Client: The target is the ribonuclease P protein component from the Parcubacteria group: MLAKKYRLAKEKDFKKIIASGRSFFSPSFRLRYLATNLDFSRLAVIVSAKISKKATVRNRLKRQMREIIRLNLKQIKPGYDILVYFKNQALGKDYHELEQEFISALKKLRLV

The starting binder is a nanobody, numbered sequentially along its chain: QVQLQESGGGLVQPGGSLRLSCAASGSISSNNYRGWYRQAPGKQREPVAISYSDGGTDYAEPVKGRFTISRDNAQNKVYLQMNSLKPEDTAVYYCWLVQVSDGQESWGQGTQVTVSS

Here is the predicted structure of the unmutated complex.
């Protein structure tokens, strides 16, 4: 994540979005999102060990997704917590493909 | 794939009690949240009680003090003890599970709870 204020980090906030958020699915992502009273949005990226047992692969995917988020952050509608889970199909995609899919998902949710 | 099956719903008089049970089967990670949602006629499905993987719980305001969620991790079951039932509690109750690591949700088919004189 670019700046600390845009990072979803507190355990209580993770619990709330996971327990009460809504889901959206695309081939590479499972997104979970929840409206908040903040005047900005916060994001987190999760890569399960089920995607790859290799930490280097998981860390590369996290870094890619955080960069996609950082470069598109100003377009993202404020007032949401957003949790991005990677799916297996993401492994076969490059940065541009993941970025286009992510932005397309946000457009369908009216979050950009 | 996780499968969820509810039981224990039915018709009860106001002030009565019911205990819902939800059995889970399939591949379940240790870090999961379990819970109960409900949907009354003409309303959206809403959370009722959540059991977190760390043992914490949360309840919707209308049910606090009357409903208690509990787990049996050895049998992969979750329960909802519903006391002091009111007509407003009439709804279809859905068992719910999310695997925290990958965000995968599972839902039961629902069990009807009707509170009426």
């Amino acid at each position: 994540m670019l700046a600390k204020k845009y990072r979803l980090a507190k355990e209580k906030d993770f619990k709330k979005i996971i327990a009460s958020g809504r889901s959206f699915f695309s081939p590479s992502f499972r997104l979970r999102y929840l409206a908040t009273n903040l005047d900005f949005s916060r994001l987190a990226v999760i890569v399960s060990a089920k995607i790859s047992k290799k930490a280097t692969v998981r860390n590369r995917l996290k870094r890619q997704m955080r960069e996609i988020i950082r470069l598109n952050l100003k377009q993202i509608k404020p007032g949401y917590d957003i949790l991005v889970y990677f799916k297996n199909q993401a492994l076969g995609k490059d940065y541009h493909e993941l970025e286009q899919e992510f932005i397309s998902a946000l457009k369908k949710l009216r979050l950009v | 794939q996780v499968q969820l099956q509810e039981s224990g719903g039915g018709l009860v008089q106001p002030g009565g009690s019911l205990r819902l049970s939800c059995a889970a089967s399939g591949s379940i990670s240790s870090n999961n949240y379990r819970g109960w949602y409900r949907q009354a006629p003409g309303k959206q499905r809403e959370p009722v009680a959540i059991s977190y993987s760390d043992g914490g719980t949360d309840y919707a305001e209308p049910v606090k003090g009357r409903f208690t969620i509990s787990r049996d991790n050895a049998q992969n079951k979750v329960y909802l003890q519903m006391n002091s039932l009111k007509p407003e509690d009439t709804a279809v109750y859905y068992c719910w599970l999310v695997q925290v690591s990958d965000g995968q949700e599972s839902w039961g088919q629902g069990t009807q709870v009707t509170v009426s004189s």

How does it sit?

Consultant: The structures and every effect on binding are computed, not measured. Binder Tyr33, Ile50, Tyr52, Trp96, Val98 and Val100 cover a helical patch formed by target Lys15, Ile18 and Ala19. The binder's framework Tyr37 hydrogen-bonds to the Ala19 backbone, and its Asp54 pairs with Lys15. Binder CDR3 also reaches the target's strands, with backbone hydrogen bonds to Tyr85 and Arg30, while its Asp102 and Glu105 form salt bridges with target Lys50 and Arg32.

Client: Could editing binder Asp54 to Tyr and Glu105 to Asp weaken the predicted interaction?

Consultant: Yes, it likely does. Position 54, in CDR2, loses its salt bridge to target Lys15. The shorter Asp105 still pairs with target Arg32 but no longer hydrogen-bonds to Ser23, and binder Ile50 and Tyr52 slip off Ala19. Either edit could be responsible, and the starting design stays.

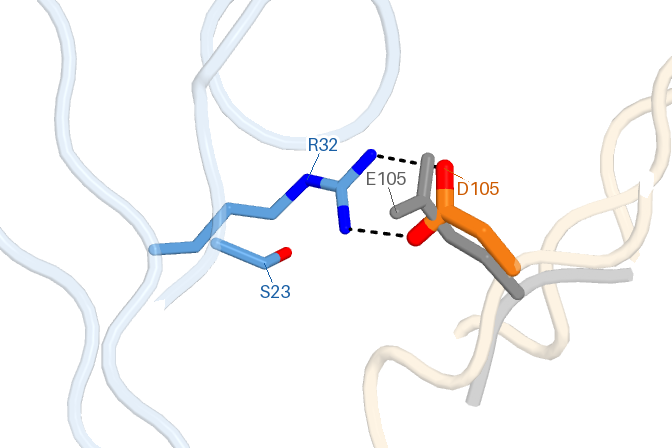
Glu105 to Asp near target Ser23 and Arg32, with the old side chain gray, the new one orange and target residues blue. Dashes in these pictures mark polar contacts in a single prediction; the discussion ignores those that don't recur across predictions.

Client: Would a mutant with Asp102 to Glu and Gly103 to Phe be a stronger or weaker candidate?

Consultant: Stronger, by prediction, so both CDR3 edits carry forward. The longer Glu102 keeps the salt bridge to target Lys50 and adds a hydrogen bond to Ser48. Where glycine made little contact, Phe103 lies against target Ile18, Arg30, Arg32 and Tyr85. Arginine stems offer nonpolar surface, so covering them may help, though the edits' contributions can't be separated.

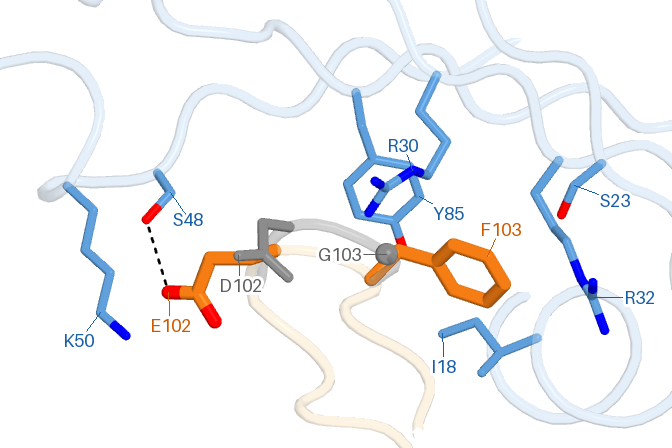
Asp102 to Glu and Gly103 to Phe among target Ile18, Arg30, Arg32, Ser48, Lys50 and Tyr85.

Client: Does Tyr52 to Phe with Phe103 to Gln hurt that new design's binding?

Consultant: Yes, the predicted harm is large, and no reliable pose emerges. The edits remove a hydroxyl beside target Lys15 and replace the ring against Ile18 and Tyr85 with a polar amide. This mutant can't tell us which matters, and neither is kept.

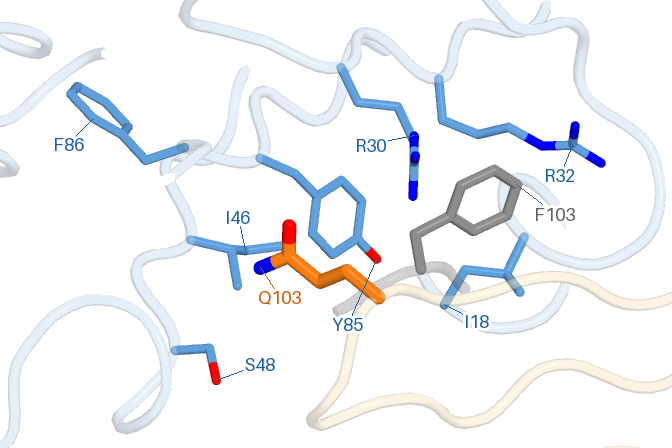
Phe103 to Gln, laid onto the earlier pose, near target Ile18, Arg30, Arg32 and Tyr85.

Client: Is Gln104 to Pro a favourable change?

Consultant: No, it is predicted to be unfavourable and is dropped. Both residues only graze target Arg30, but neighbouring binder Phe103 loses contact with Ile18 as Trp96 gains it. Proline may constrain the loop awkwardly.

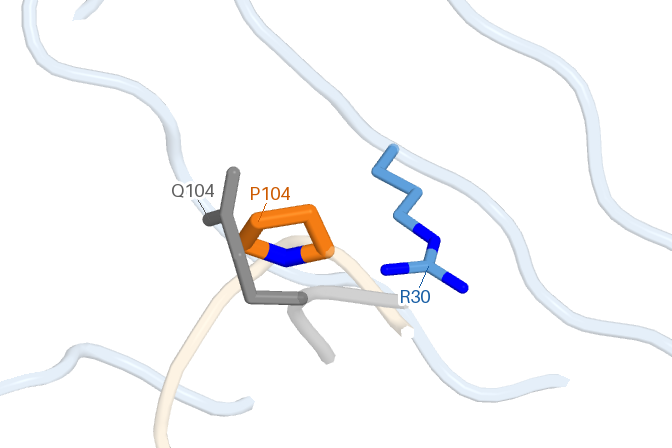
Gln104 to Pro beside target Arg30.

Client: Could Glu102 to Arg weaken the interaction?

Consultant: Yes, it is expected to weaken it greatly, leaving no dependable placement. The glutamate hydrogen-bonds to target Ser48 and pairs with Lys50. Arginine would put a positive charge in that already positive area, which plausibly explains the result. Glu102 stays.

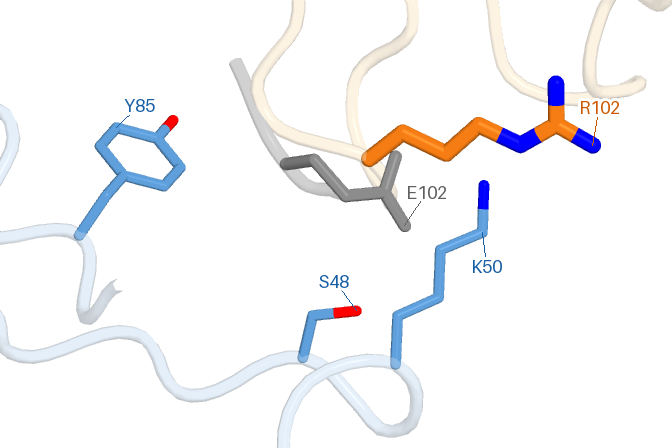
Glu102 to Arg, laid onto the earlier pose, near target Ser48, Lys50 and Tyr85.

Client: Would Phe103 to Leu make a stronger or weaker candidate?

Consultant: Stronger, the prediction suggests, and it becomes the best design so far. Leucine retains the backbone hydrogen bond to target Arg30 and still nestles against Arg30, Arg32 and Tyr85. It gives up Ile18, which binder Val98 now touches. I infer that a smaller nonpolar side chain fits this spot better.

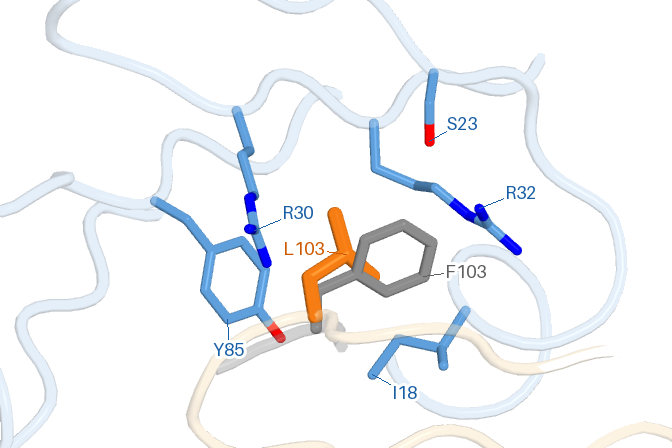
Phe103 to Leu among target Ile18, Ser23, Arg30, Arg32 and Tyr85.

Client: Does Tyr52 to Arg with Leu103 to Pro hurt binding?

Consultant: Yes, severely in the prediction, with no trustworthy pose, so both are discarded. Arginine would bring like charge toward target Lys15. Proline lacks a backbone NH and could disturb the hydrogen bonding to target Arg30. Either might be enough.

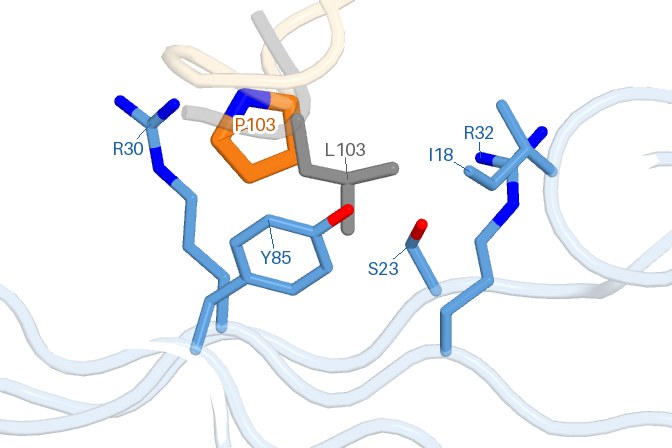
Leu103 to Pro, laid onto the earlier pose, near target Arg30, Arg32 and Tyr85.

Client: Is Ile50 to Val with Tyr52 to Glu favourable?

Consultant: No, it is predicted to be highly unfavourable, and the binder's position becomes uncertain. Ile50 only brushes target Ala19, while Tyr52 rests against Lys15. An acid might seem to suit lysine, but it sacrifices the ring's broad surface. The blame can't be divided, and neither edit stays.

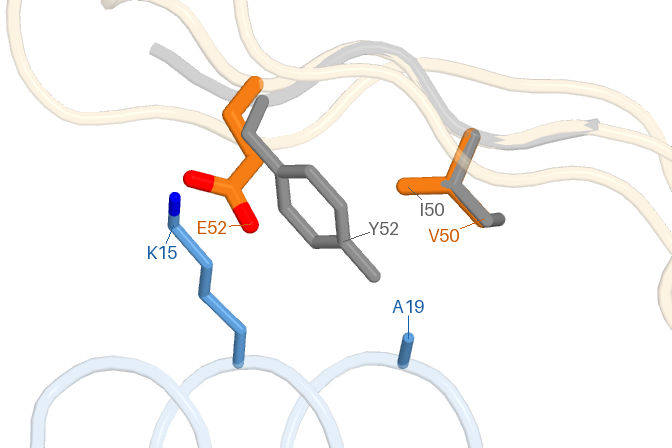
Ile50 to Val and Tyr52 to Glu, laid onto the earlier pose, near target Lys15 and Ala19.

Client: Could Leu103 to Met with Glu105 to Tyr weaken the interaction?

Consultant: Yes, a large weakening is predicted, so we keep neither. Met103 reaches target Ile18 but lies less against Arg30. Tyr105 hydrogen-bonds to target Arg32 and the Ile18 backbone, yet the salt bridge is gone, and binder Glu102 leaves Ser48. The new contacts apparently don't compensate.

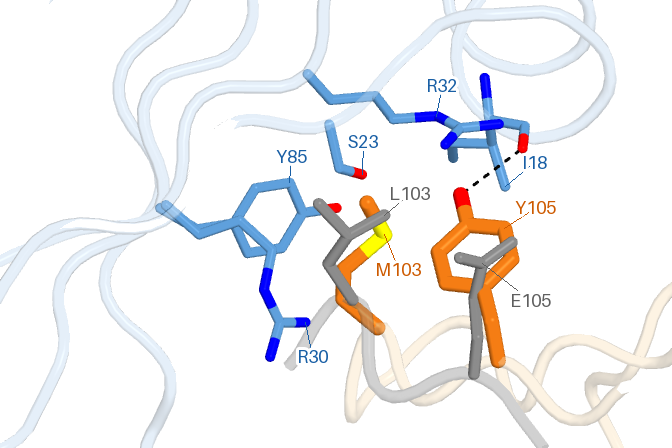
Leu103 to Met and Glu105 to Tyr among target Ile18, Arg30, Arg32 and Tyr85.

Client: Would Tyr52 to Trp be stronger or weaker?

Consultant: Much weaker, as modelled. Tryptophan still leans on target Lys15, but the binder shifts position, perhaps to accommodate the larger ring. Tyr52 stays.

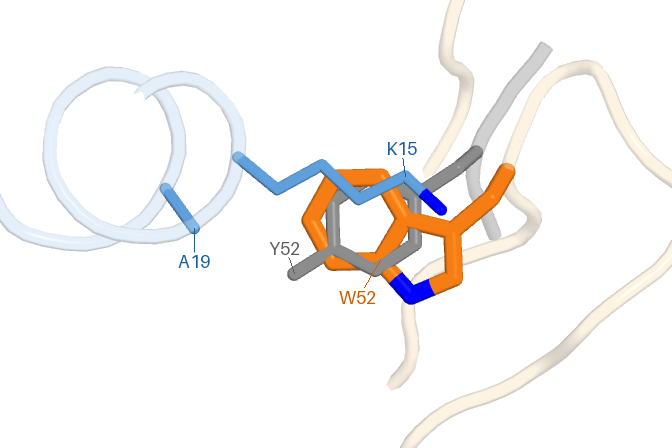
Tyr52 to Trp beside target Lys15 and Ala19.

Client: Does Ser101 to Gly hurt binding?

Consultant: No, predicted binding is essentially unchanged. Either residue only skims target Ile46, Ser48 and Tyr85, so the serine side chain seems to contribute little. With no gain, the edit isn't adopted.

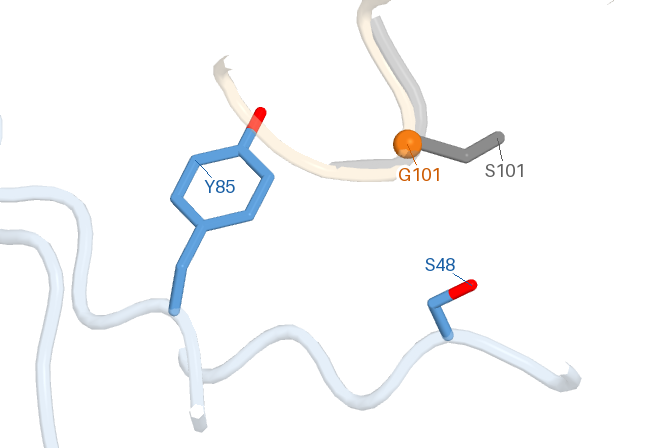
Ser101 to Gly near target Ser48 and Tyr85.

Client: Is Leu103 to Tyr favourable?

Consultant: No, it is computed to be very unfavourable. Tyrosine covers leucine's partners plus target Ile18, and hydrogen-bonds to Arg32. However, the backbone bond to Arg30 disappears, as does binder Glu105's salt bridge to Arg32. The bulky, polar-tipped ring may disrupt those pairings, so leucine remains.

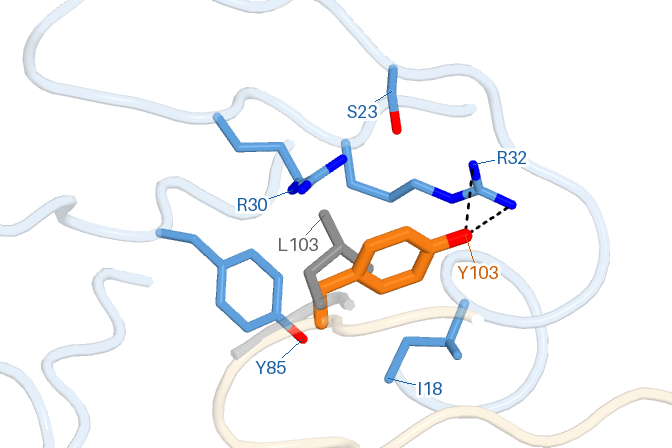
Leu103 to Tyr among target Ile18, Arg30, Arg32 and Tyr85.

Client: Could Tyr52 to Phe, on its own, weaken the interaction?

Consultant: Yes, and sharply, according to the prediction. Phenylalanine lies against target Lys15 just as tyrosine does, so the contacts don't explain it. The hydroxyl appears to matter, though it has no evident partner on the target. We keep tyrosine.

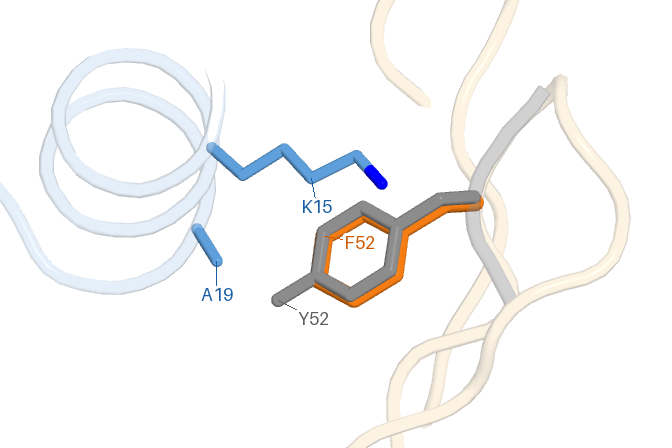
Tyr52 to Phe beside target Lys15 and Ala19.

Client: Would Asp54 to Gly be stronger or weaker?

Consultant: Neither; it is predicted to be equivalent and isn't carried forward. Glycine loses the salt bridge to target Lys15 but also removes a negative charge near target Glu11, and the effects may cancel. Losing that bridge therefore probably doesn't explain the earlier Asp54 to Tyr mutant by itself.

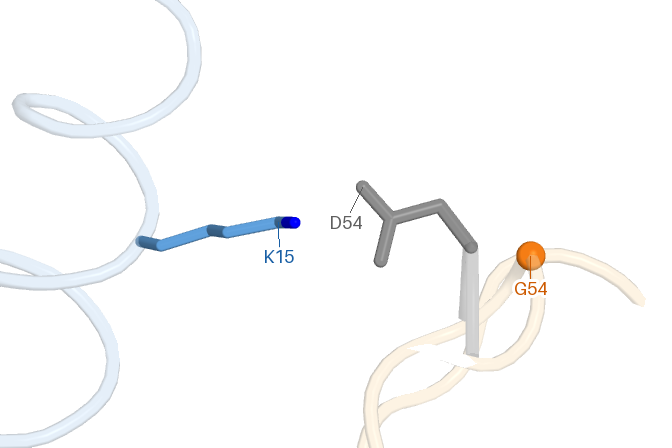
Asp54 to Gly near target Lys15.

Client: Does Tyr33 to Trp hurt binding?

Consultant: No, modelled binding stays about level. The larger CDR1 ring keeps target Lys15 and Ile18 and adds Phe14. Meanwhile, binder Asp54 loses its salt bridge and Trp96 leaves target Ala19. It looks like an even trade, so Tyr33 stays.

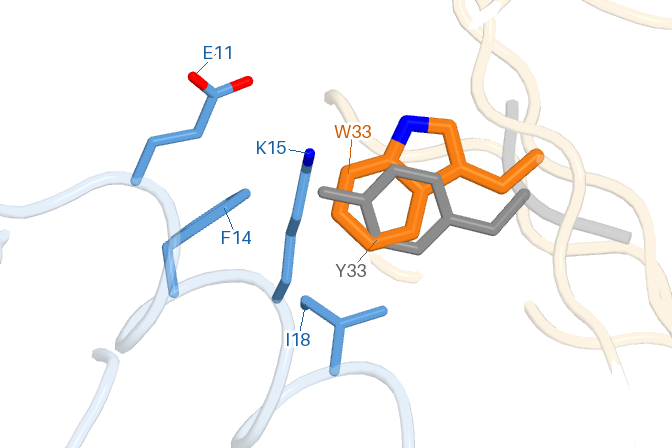
Tyr33 to Trp among target Glu11, Phe14, Lys15 and Ile18.

Client: Is Gln99 to Asp favourable?

Consultant: It is predicted to be neutral and isn't kept. Glutamine hardly reaches target Lys50, and aspartate makes no consistent contact, although binder Glu102 gains a salt bridge to Arg30. An added acid seems to offer little without a partner in reach.

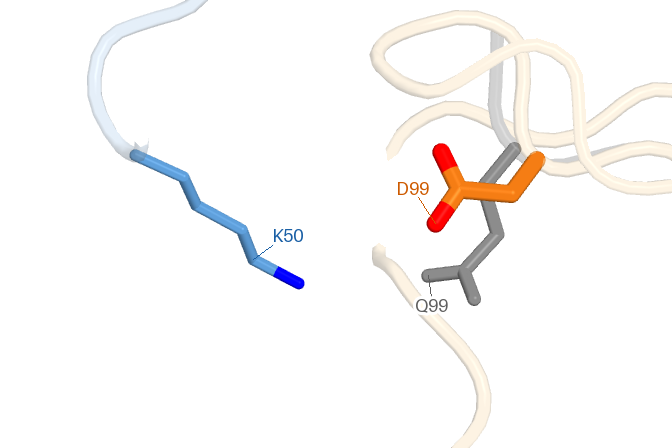
Gln99 to Asp near target Lys50.

Client: Could Gln104 to Phe weaken the interaction?

Consultant: Unlikely; it is predicted to strengthen it, making this the best design so far. Glutamine makes only glancing contact with target Arg30, whereas phenylalanine settles against it. Aromatic rings pair well with arginine's flat, charged end, which may outweigh binder Glu102's looser fit against Ser48.

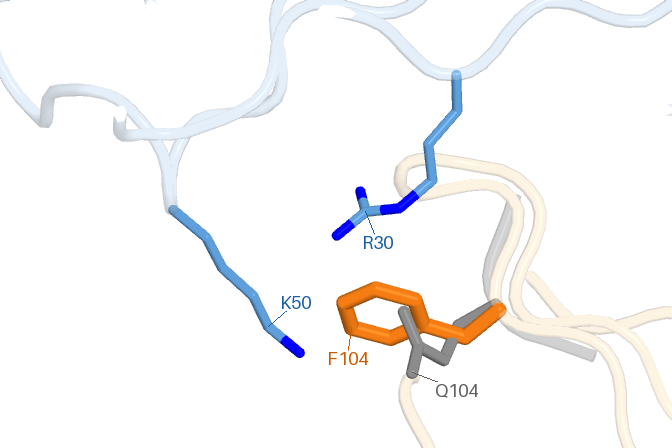
Gln104 to Phe near target Arg30 and Lys50.

Client: Would Ser101 to Phe with Glu105 to Trp be stronger or weaker?

Consultant: Far weaker, by prediction, so neither is retained. Phe101 gains no real hold on target Ile46, Ser48 or Tyr85. Trp105 touches target Ile18 and Arg32 but forfeits the salt bridge, and binder Trp96 loses Ile18. The missing charge is a suspect, though this pair doesn't isolate it.

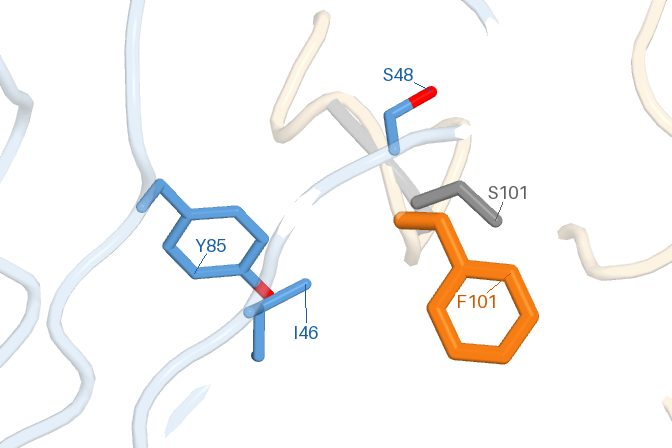
Ser101 to Phe near target Ile46, Ser48 and Tyr85.

Client: Does Tyr52 to Asp hurt binding?

Consultant: Yes, the expected loss is large, with no credible pose, and tyrosine stays. A short acid apparently can't replace the ring against target Lys15, despite the complementary charge.

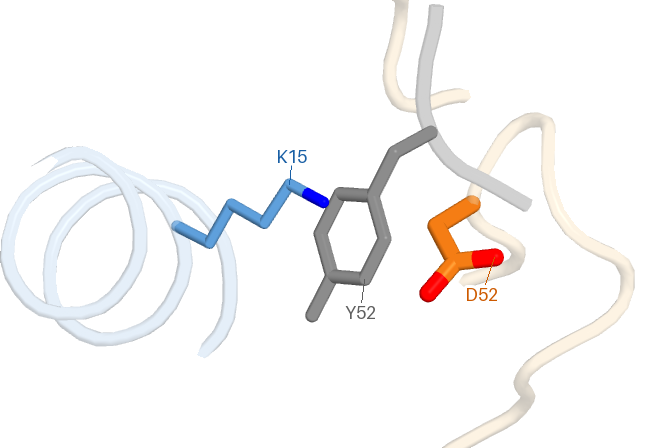
Tyr52 to Asp, laid onto the earlier pose, near target Lys15.

Client: Which design is best overall?

Consultant: The one carrying Asp102 to Glu, Gly103 to Leu and Gln104 to Phe. It has a confidently modelled interface and is predicted to bind far better than the start: QVQLQESGGGLVQPGGSLRLSCAASGSISSNNYRGWYRQAPGKQREPVAISYSDGGTDYAEPVKGRFTISRDNAQNKVYLQMNSLKPEDTAVYYCWLVQVSELFESWGQGTQVTVSS

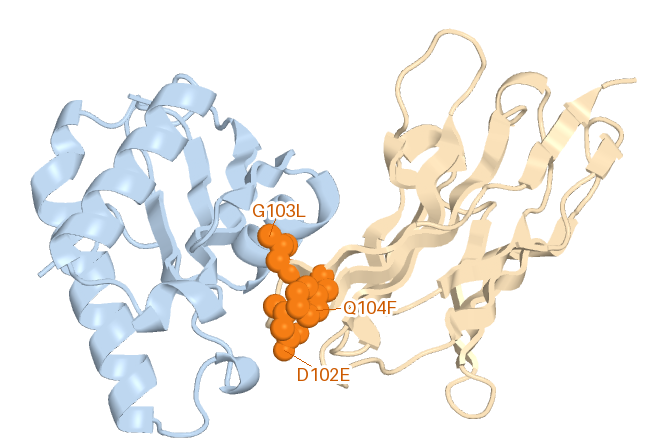
The final complex, with the target pale blue, the binder pale orange and side chains that differ from the start as orange spheres.

Client: What does this target want from a binder?

Consultant: The predictions favour aromatic and nonpolar cover over the target's Lys15, Ile18 and Ala19, supplied by binder Tyr33, Ile50, Tyr52, Trp96 and Val98. Position 52 specifically needs tyrosine, since every mutant replacing it fares far worse.

Along the target's strands and nearby loop, they favour a CDR3 that keeps its backbone hydrogen bonds to Arg30 and Tyr85. Its side chains should be glutamate at 102 for Ser48 and Lys50, compact nonpolar leucine at 103 for Arg30, Arg32 and Tyr85, and phenylalanine at 104 for Arg30. Glutamate at 105, paired with Arg32, also looks worth keeping, though it is only ever changed alongside another edit.

They argue against arginine at 102, tyrosine at 103 and proline at 104. Binder positions 33, 54, 99 and 101 each tolerate a substitution without benefit, and extra contacts seem of little use when they displace existing ones.